The binder covers a helical face of a sigma factor from Bacillales, where hydrophobic side chains lie among polar and mostly acidic ones. It is a nanobody that starts out meeting this face mainly through CDR2 and CDR3. The structures and the binding outcomes are all predictions, with no measured affinities behind them.

Target: MDNDILVKKAQKGDGEAFIQLIRQYELILYRTAKQLGLKDEDIADLLQETVMTAFEKVNTLKKGQYFNTWICRILLNNCYRFMKKNKPLATMDETVLNNLSHQDFLTLELDEALTV

Starting nanobody: QVQLVESGGGLVQAGGSLRLSCAVSGRTSSIYVVGWFRQAPGKEREFVAGILLRSGRTYVADSAKGRFTISRDNAKNSVYLQMDSLKPEDTALYYCAATAERFLVVVGLPIGYDYWGQGTQVTVSS

The predicted pose of the binder on its target:
């Protein structure tokens, strides 16, 4: 089934459609978080938080074809926020610090996906 | 392979309190999310509260905020729902539900939960 169709159903409150969408991306989301060096127990919670945020905000996604990019960015934002709270700044590398400073940029990218 | 048993229901006067328990047995190490749902006669099953077992993060339905508290005891493999300031409209059959393995759910939606208990009746008299 086309992601665009499932997104439209989810935006109308169809929980089954939303579950179908997020289950297509479970492995990708897990791998993305794992590549950041996060532990499995933290990944499980961050994935669940990402799903909850996505469900709350799916009405703001204007083009269903961008669902993959959209939910991955929510995950990355949650992961970076978690890492900021749980890593001393002295041990963060420059890439991690730069990504934390781009939190408003991620919001702008989500807004651009919503307008496109 | 996972069993959920609710207890602690009963008859209570309005304004009273009850504490529901959900005992989880079987392959409990694979459980990530536990939720409490309720169903009154003639109504759809509705979300009450949920908890992420590893972090302890909780979610509470608007109808229960400030009155109900969900908590966990990982040593006893149990999840509790403390219900205070009970109202007649809280009368329902209360179910606990859980996900096993890595299946993601929307905590407030019953779809996606793999395991369900048989329920415990809560009756609030005026």

Numbering runs sequentially along each chain, not by an antibody scheme. Every mutation is in the binder, and each mutant is made from and compared with the running best, initially the starting nanobody.

## R102F and V105I

In CDR3, R102 only grazes target E26 and Y30, while V105 hydrogen-bonds to target Q48 through its backbone. Predicted affinity is about unchanged, so the starting design stays. F102 finds no steady partner, and I105 keeps the backbone bond, which needs no particular side chain.

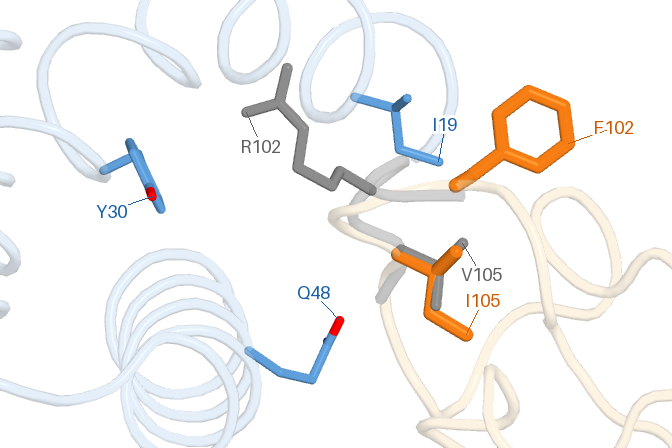
R102F and V105I with target I19, Y30 and Q48, showing old side chains in gray, new ones in orange and target residues in blue. Throughout, dashed lines are the polar contacts of just the one model drawn; the text counts only contacts that most of the models share.

## F103W and V105G

F103 rests against target R23, and V105 supplies the backbone bond to Q48. This mutant ranks lower. G105 keeps that bond, and W103 and R102 both gain polar contacts with target E26. However, binder L104 loses its backbone bond to E26 and its packing on target L47 and V51. A bulkier ring or a more flexible backbone could have unseated it.

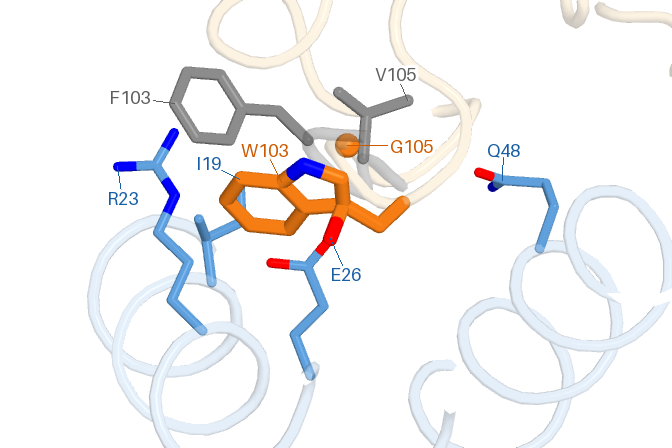
F103W and V105G with target I19, R23, E26 and Q48.

## R57K and I111T

R57 in CDR2 forms a salt bridge with target E49, and I111 in CDR3 lies against target E16. The prediction stays about level, and neither mutation is kept. Lysine preserves the bridge, while T111 still meets E16 and adds target I19, so the chemistry changes little.

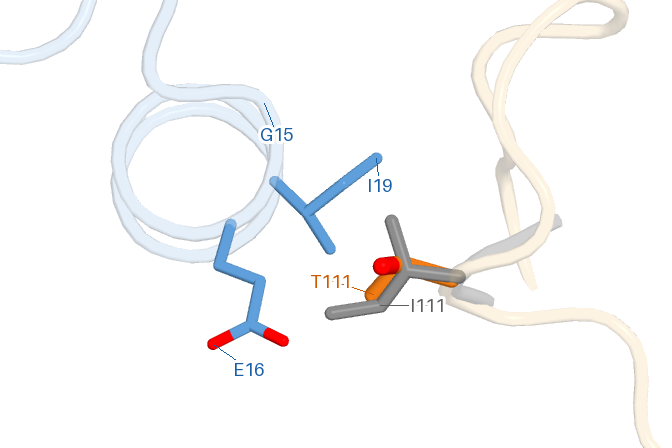
I111T with target G15, E16 and I19.

## Y32F, F103L, V105I and I111M

Y32 in CDR1 touches target A44, while F103, V105 and I111 contact R23, Q48 and E16, respectively. The mutant ranks about the same, and the starting design remains. F32 adds packing on Q48, M111 reaches target G15, and I105 holds the backbone bond, but L103 hardly engages the target. Small gains and losses may cancel.

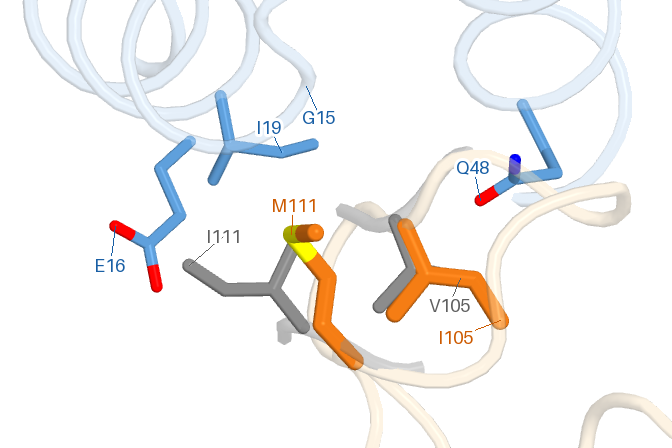
V105I and I111M with target G15, E16, I19 and Q48.

## V107I, G108P, I111E and G112A

Along CDR3, V107 packs against target Q48 and M52, G108 has no steady contact, I111 meets E16, and G112 brushes R23. Predicted affinity rises, and all four mutations enter the running best.

I107 keeps the valine's partners, and P108 now lies against target M52 and F55. Binder V106 and L109 gain target I19, although L104 loses its backbone bond to E26. E111 and A112 make only glancing contact. Proline could both cover hydrophobic surface and stiffen the loop, but its share of the gain is not isolated.

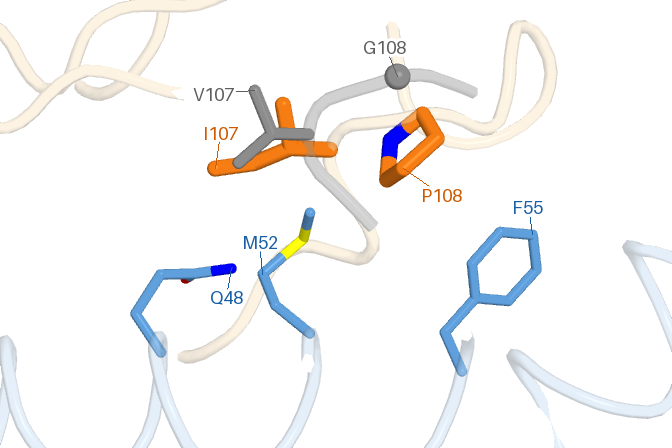
V107I and G108P with target Q48, M52 and F55.

## L52Y, Y59F, R102Q and E111V

In CDR2, L52 packs against target Q48 and Y59 against M52. R102 now lacks a steady partner, and E111 skims target G15, E16 and I19. The mutant is expected to be a weaker binder. Y52 adds a hydrogen bond to Q48, F59 keeps M52, Q102 stays free, and V111 meets E16. These contacts do not explain the decline.

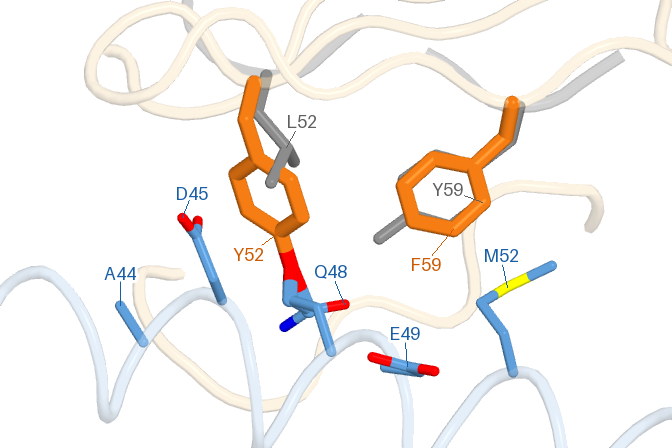
L52Y and Y59F with target A44, D45, Q48, E49 and M52.

## Y59S and E111P

Y59 covers target M52, whereas E111 touches the target only lightly. This pair comes out behind in the prediction. P111 packs against E16 and I19, but S59 loses steady contact, binder I107 leaves M52, and P108 leaves F55. Removing the ring may loosen this hydrophobic cluster, though the new proline could also distort the loop.

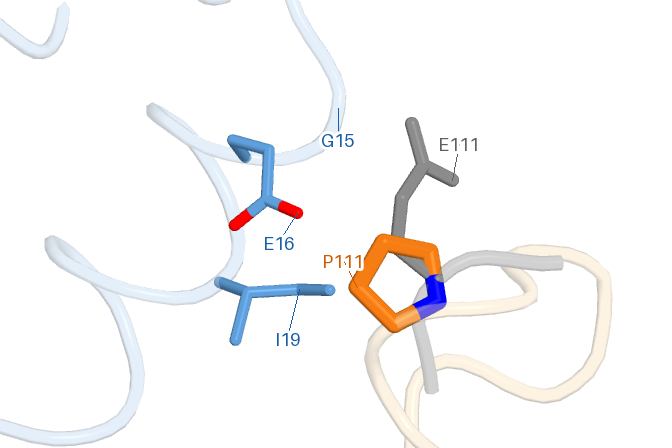
E111P with target G15, E16 and I19.

## F103I and L104S

F103 now lies against target E26 and L47, and L104 against I22, E26, L47 and V51. The mutant ranks higher and becomes the running best.

I103 packs against E26 and L27. S104 gives up some hydrophobic contact but keeps L47, and hydrogen-bonds to E26 through both backbone and side chain. Binder L109 also gains target F18. A small hydroxyl plausibly suits the carboxylate better than leucine does, although the isoleucine may contribute too.

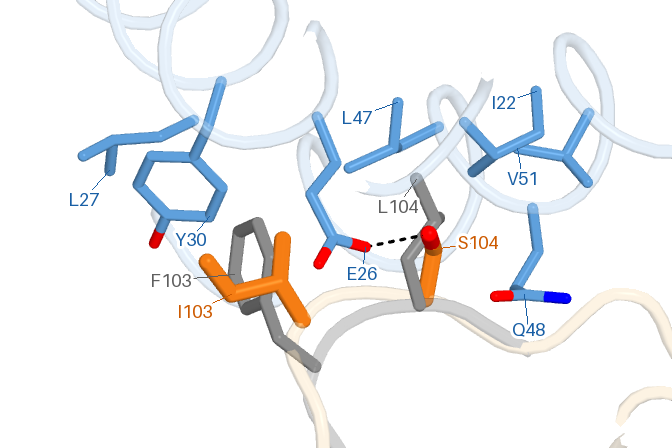
F103I and L104S with target I22, E26, L27, L47 and V51.

## V105W and P108Q

V105 makes its backbone bond to target Q48, and P108 covers M52 and F55. Predicted affinity falls sharply. W105 keeps the bond and adds packing on Q48, but Q108 retains only F55. Binder S104 loses L47, and V106 loses I19. Added bulk, the loss of proline's rigidity, or both may disturb how the loop sits.

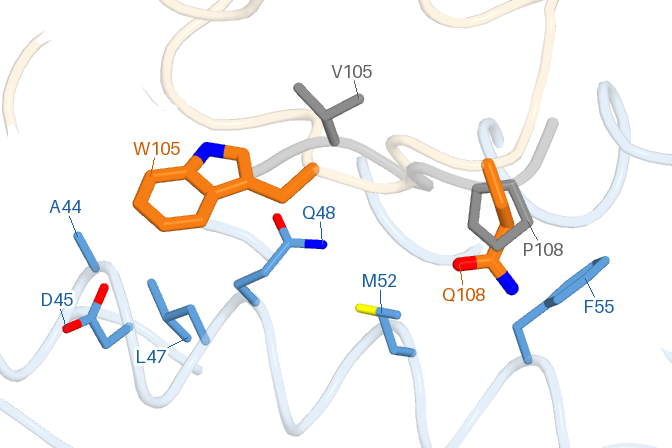
V105W and P108Q with target L47, Q48, M52 and F55.

## L52I, I103Y, S104K and P108Y

L52 now just brushes target Q48. I103 packs against E26 and L27, S104 bonds to E26, and P108 covers M52 and F55. The mutant ranks far lower.

I52 packs against Q48, Y103 moves to target Y30, A44 and L47, and Y108 adds a hydrogen bond to E56. K104, however, loses the E26 bonds and sits near the positive target R23. That exchange may outweigh the new contacts.

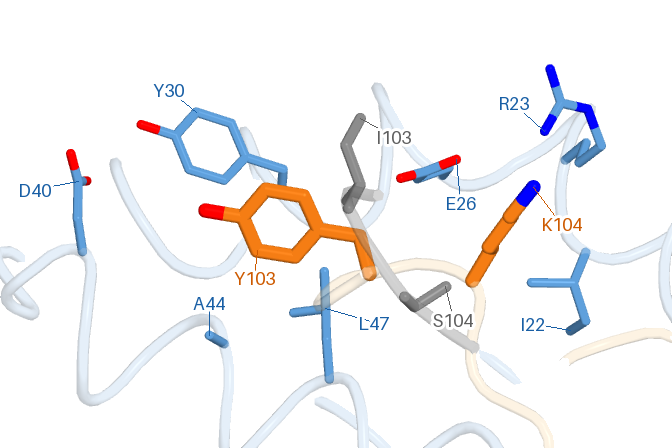
I103Y and S104K with target R23, E26, Y30, A44 and L47.

## R57L and T99V

By now R57 only grazes target D45 and E49, and T99 in CDR3 has no steady target contact. This mutant is expected to be a stronger binder, and both mutations are carried forward. L57 packs against D45, and binder R102 gains packing on R23. Leucine may sit better than an arginine that has lost its salt bridge. V99 makes no steady contact either, so any effect from it is probably indirect.

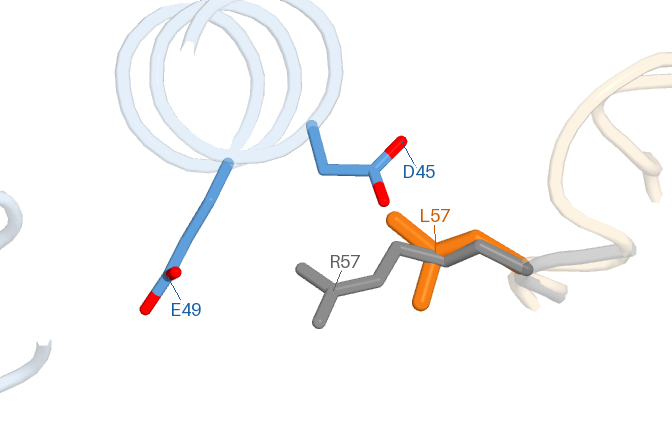
R57L with target D45 and E49.

## Y59R and I103R

Y59 lies against target Q48 and M52, and I103 against E26 and L27. The mutant comes out far behind in the prediction. R59 keeps M52 and forms a salt bridge with target E56, but R103 loses the isoleucine's packing and approaches R23. Binder S55 also loses its hydrogen bond to D45. Repulsion from R23 is one likely cost, even with acidic E26 nearby.

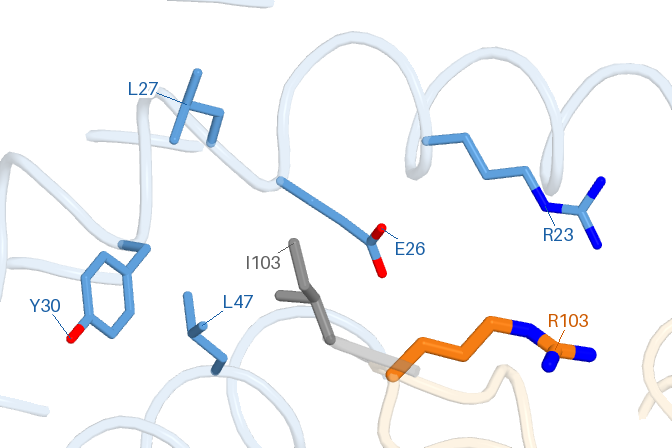
I103R with target R23, E26, L27, Y30 and L47.

## L52D, R54T, L57G and I103K

In CDR2, L52 packs against target Q48, R54 against E41 while bonding to its backbone, and L57 against D45. I103 meets E26 and L27. Predicted affinity falls steeply. The pose shifts, none of the new CDR2 residues holds a steady contact, and K103 merely brushes E26. Stripping back CDR2 probably removes a support for the whole interface, and D52 brings negative charge toward an acidic surface.

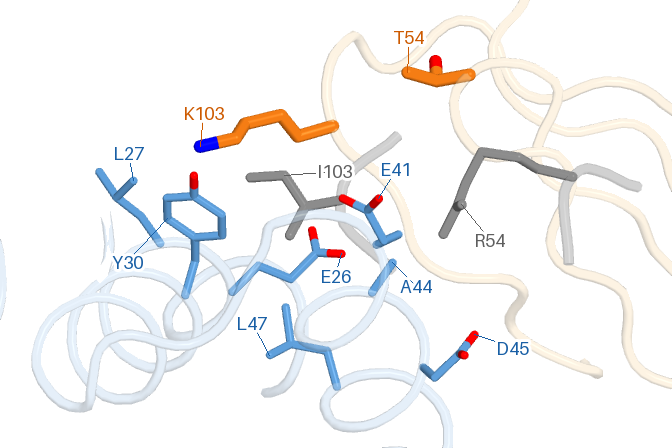
R54T and I103K with target E26, L27, E41 and D45.

## L57R and V106F

L57 rests on target D45, while V106 nestles among F18, I19, I22, V51 and F55. The mutant is expected to be a much weaker binder.

R57 regains the E49 salt bridge, but F106 leaves the hydrophobic pocket for Q48 and M52. Binder V105 and I107 take over some pocket contacts, and S104 loses its backbone bond to E26. Since earlier running bests carried R57, the likelier cause is a ring too large for the valine's site.

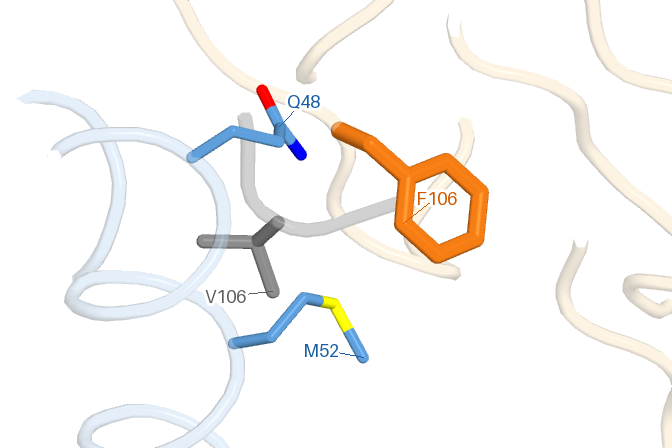
V106F with target Q48 and M52, with the old binder laid onto the new pose.

## S55N and I103H

S55 in CDR2 hydrogen-bonds to target D45, and I103 packs against E26 and L27. The mutant ranks lower. N55 preserves the bond, but H103 keeps only E26. Binder Y59 loses Q48, R102 loses its packing on R23, and S104 loses L47. A polar ring may fit beside L27 less well than isoleucine, though N55 could share the cost.

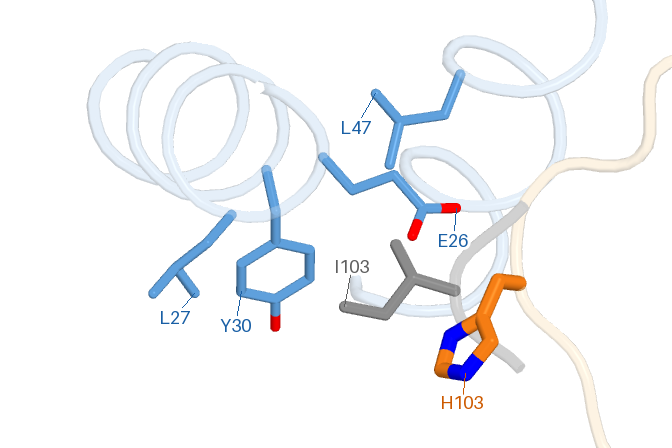
I103H with target E26, L27, Y30 and L47.

## Y59F, I103L, V106F and L109M

Y59 contacts target Q48 and M52, I103 meets E26 and L27, and V106 fills the pocket. L109 covers G15, F18, I19 and F55. Predicted affinity falls a long way.

F59 keeps its partners, but L103 loses L27, and M109 loses F18 and I19. F106 again leaves the pocket, and its backbone bonds to Q48 in place of V105's. The repeated displacement points to phenylalanine, although the other mutations may add to the loss.

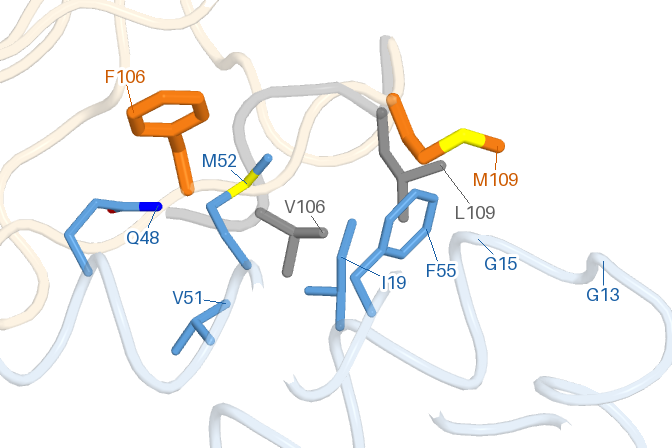
V106F and L109M with target G15, I19, Q48, M52 and F55.

## What the target wants

The best design overall carries R57L, T99V, F103I, L104S, V107I, G108P, I111E and G112A. It ranks far higher than the start, and its interface is predicted with confidence.

Final nanobody: QVQLVESGGGLVQAGGSLRLSCAVSGRTSSIYVVGWFRQAPGKEREFVAGILLRSGLTYVADSAKGRFTISRDNAKNSVYLQMDSLKPEDTALYYCAAVAERISVVIPLPEAYDYWGQGTQVTVSS

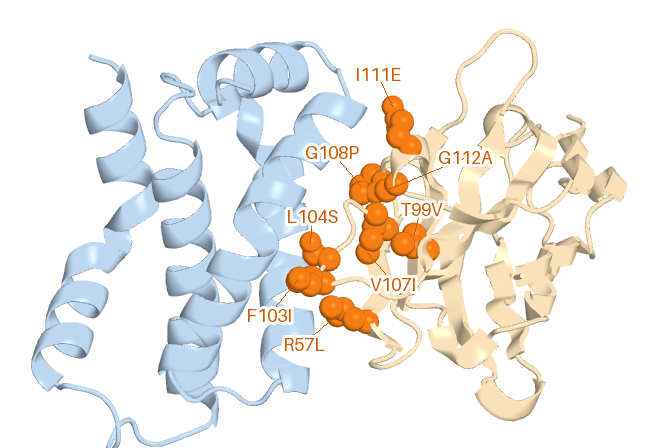
The final complex, with the target in pale blue, the binder in pale orange and side chains that differ from the start as orange spheres.

The predictions favor a closely fitting aliphatic CDR3 over target F18, I19, I22, V51, M52 and F55. Binder V106 fills the pocket, with I107, P108 and L109 around it. At the polar edge, they favor I103 against target E26 and L27, a small hydrogen-bond donor at 104 for E26, and a backbone bond from 105 to Q48.

Outside CDR3, the favored arrangement has binder Y32, L52 and Y59 around target Q48, with the Y59 ring also covering M52. R54 holds E41, while S55 and L57 meet D45.

The predictions disfavor bulky rings at 105 and 106, positive charge at 103 or 104 near target R23, and shortening the contacting CDR2 side chains. Because mutations always come in groups, these preferences are inferences. Across the run, a new salt bridge or hydrogen bond does not rescue predicted affinity when the CDR3 packing is disturbed.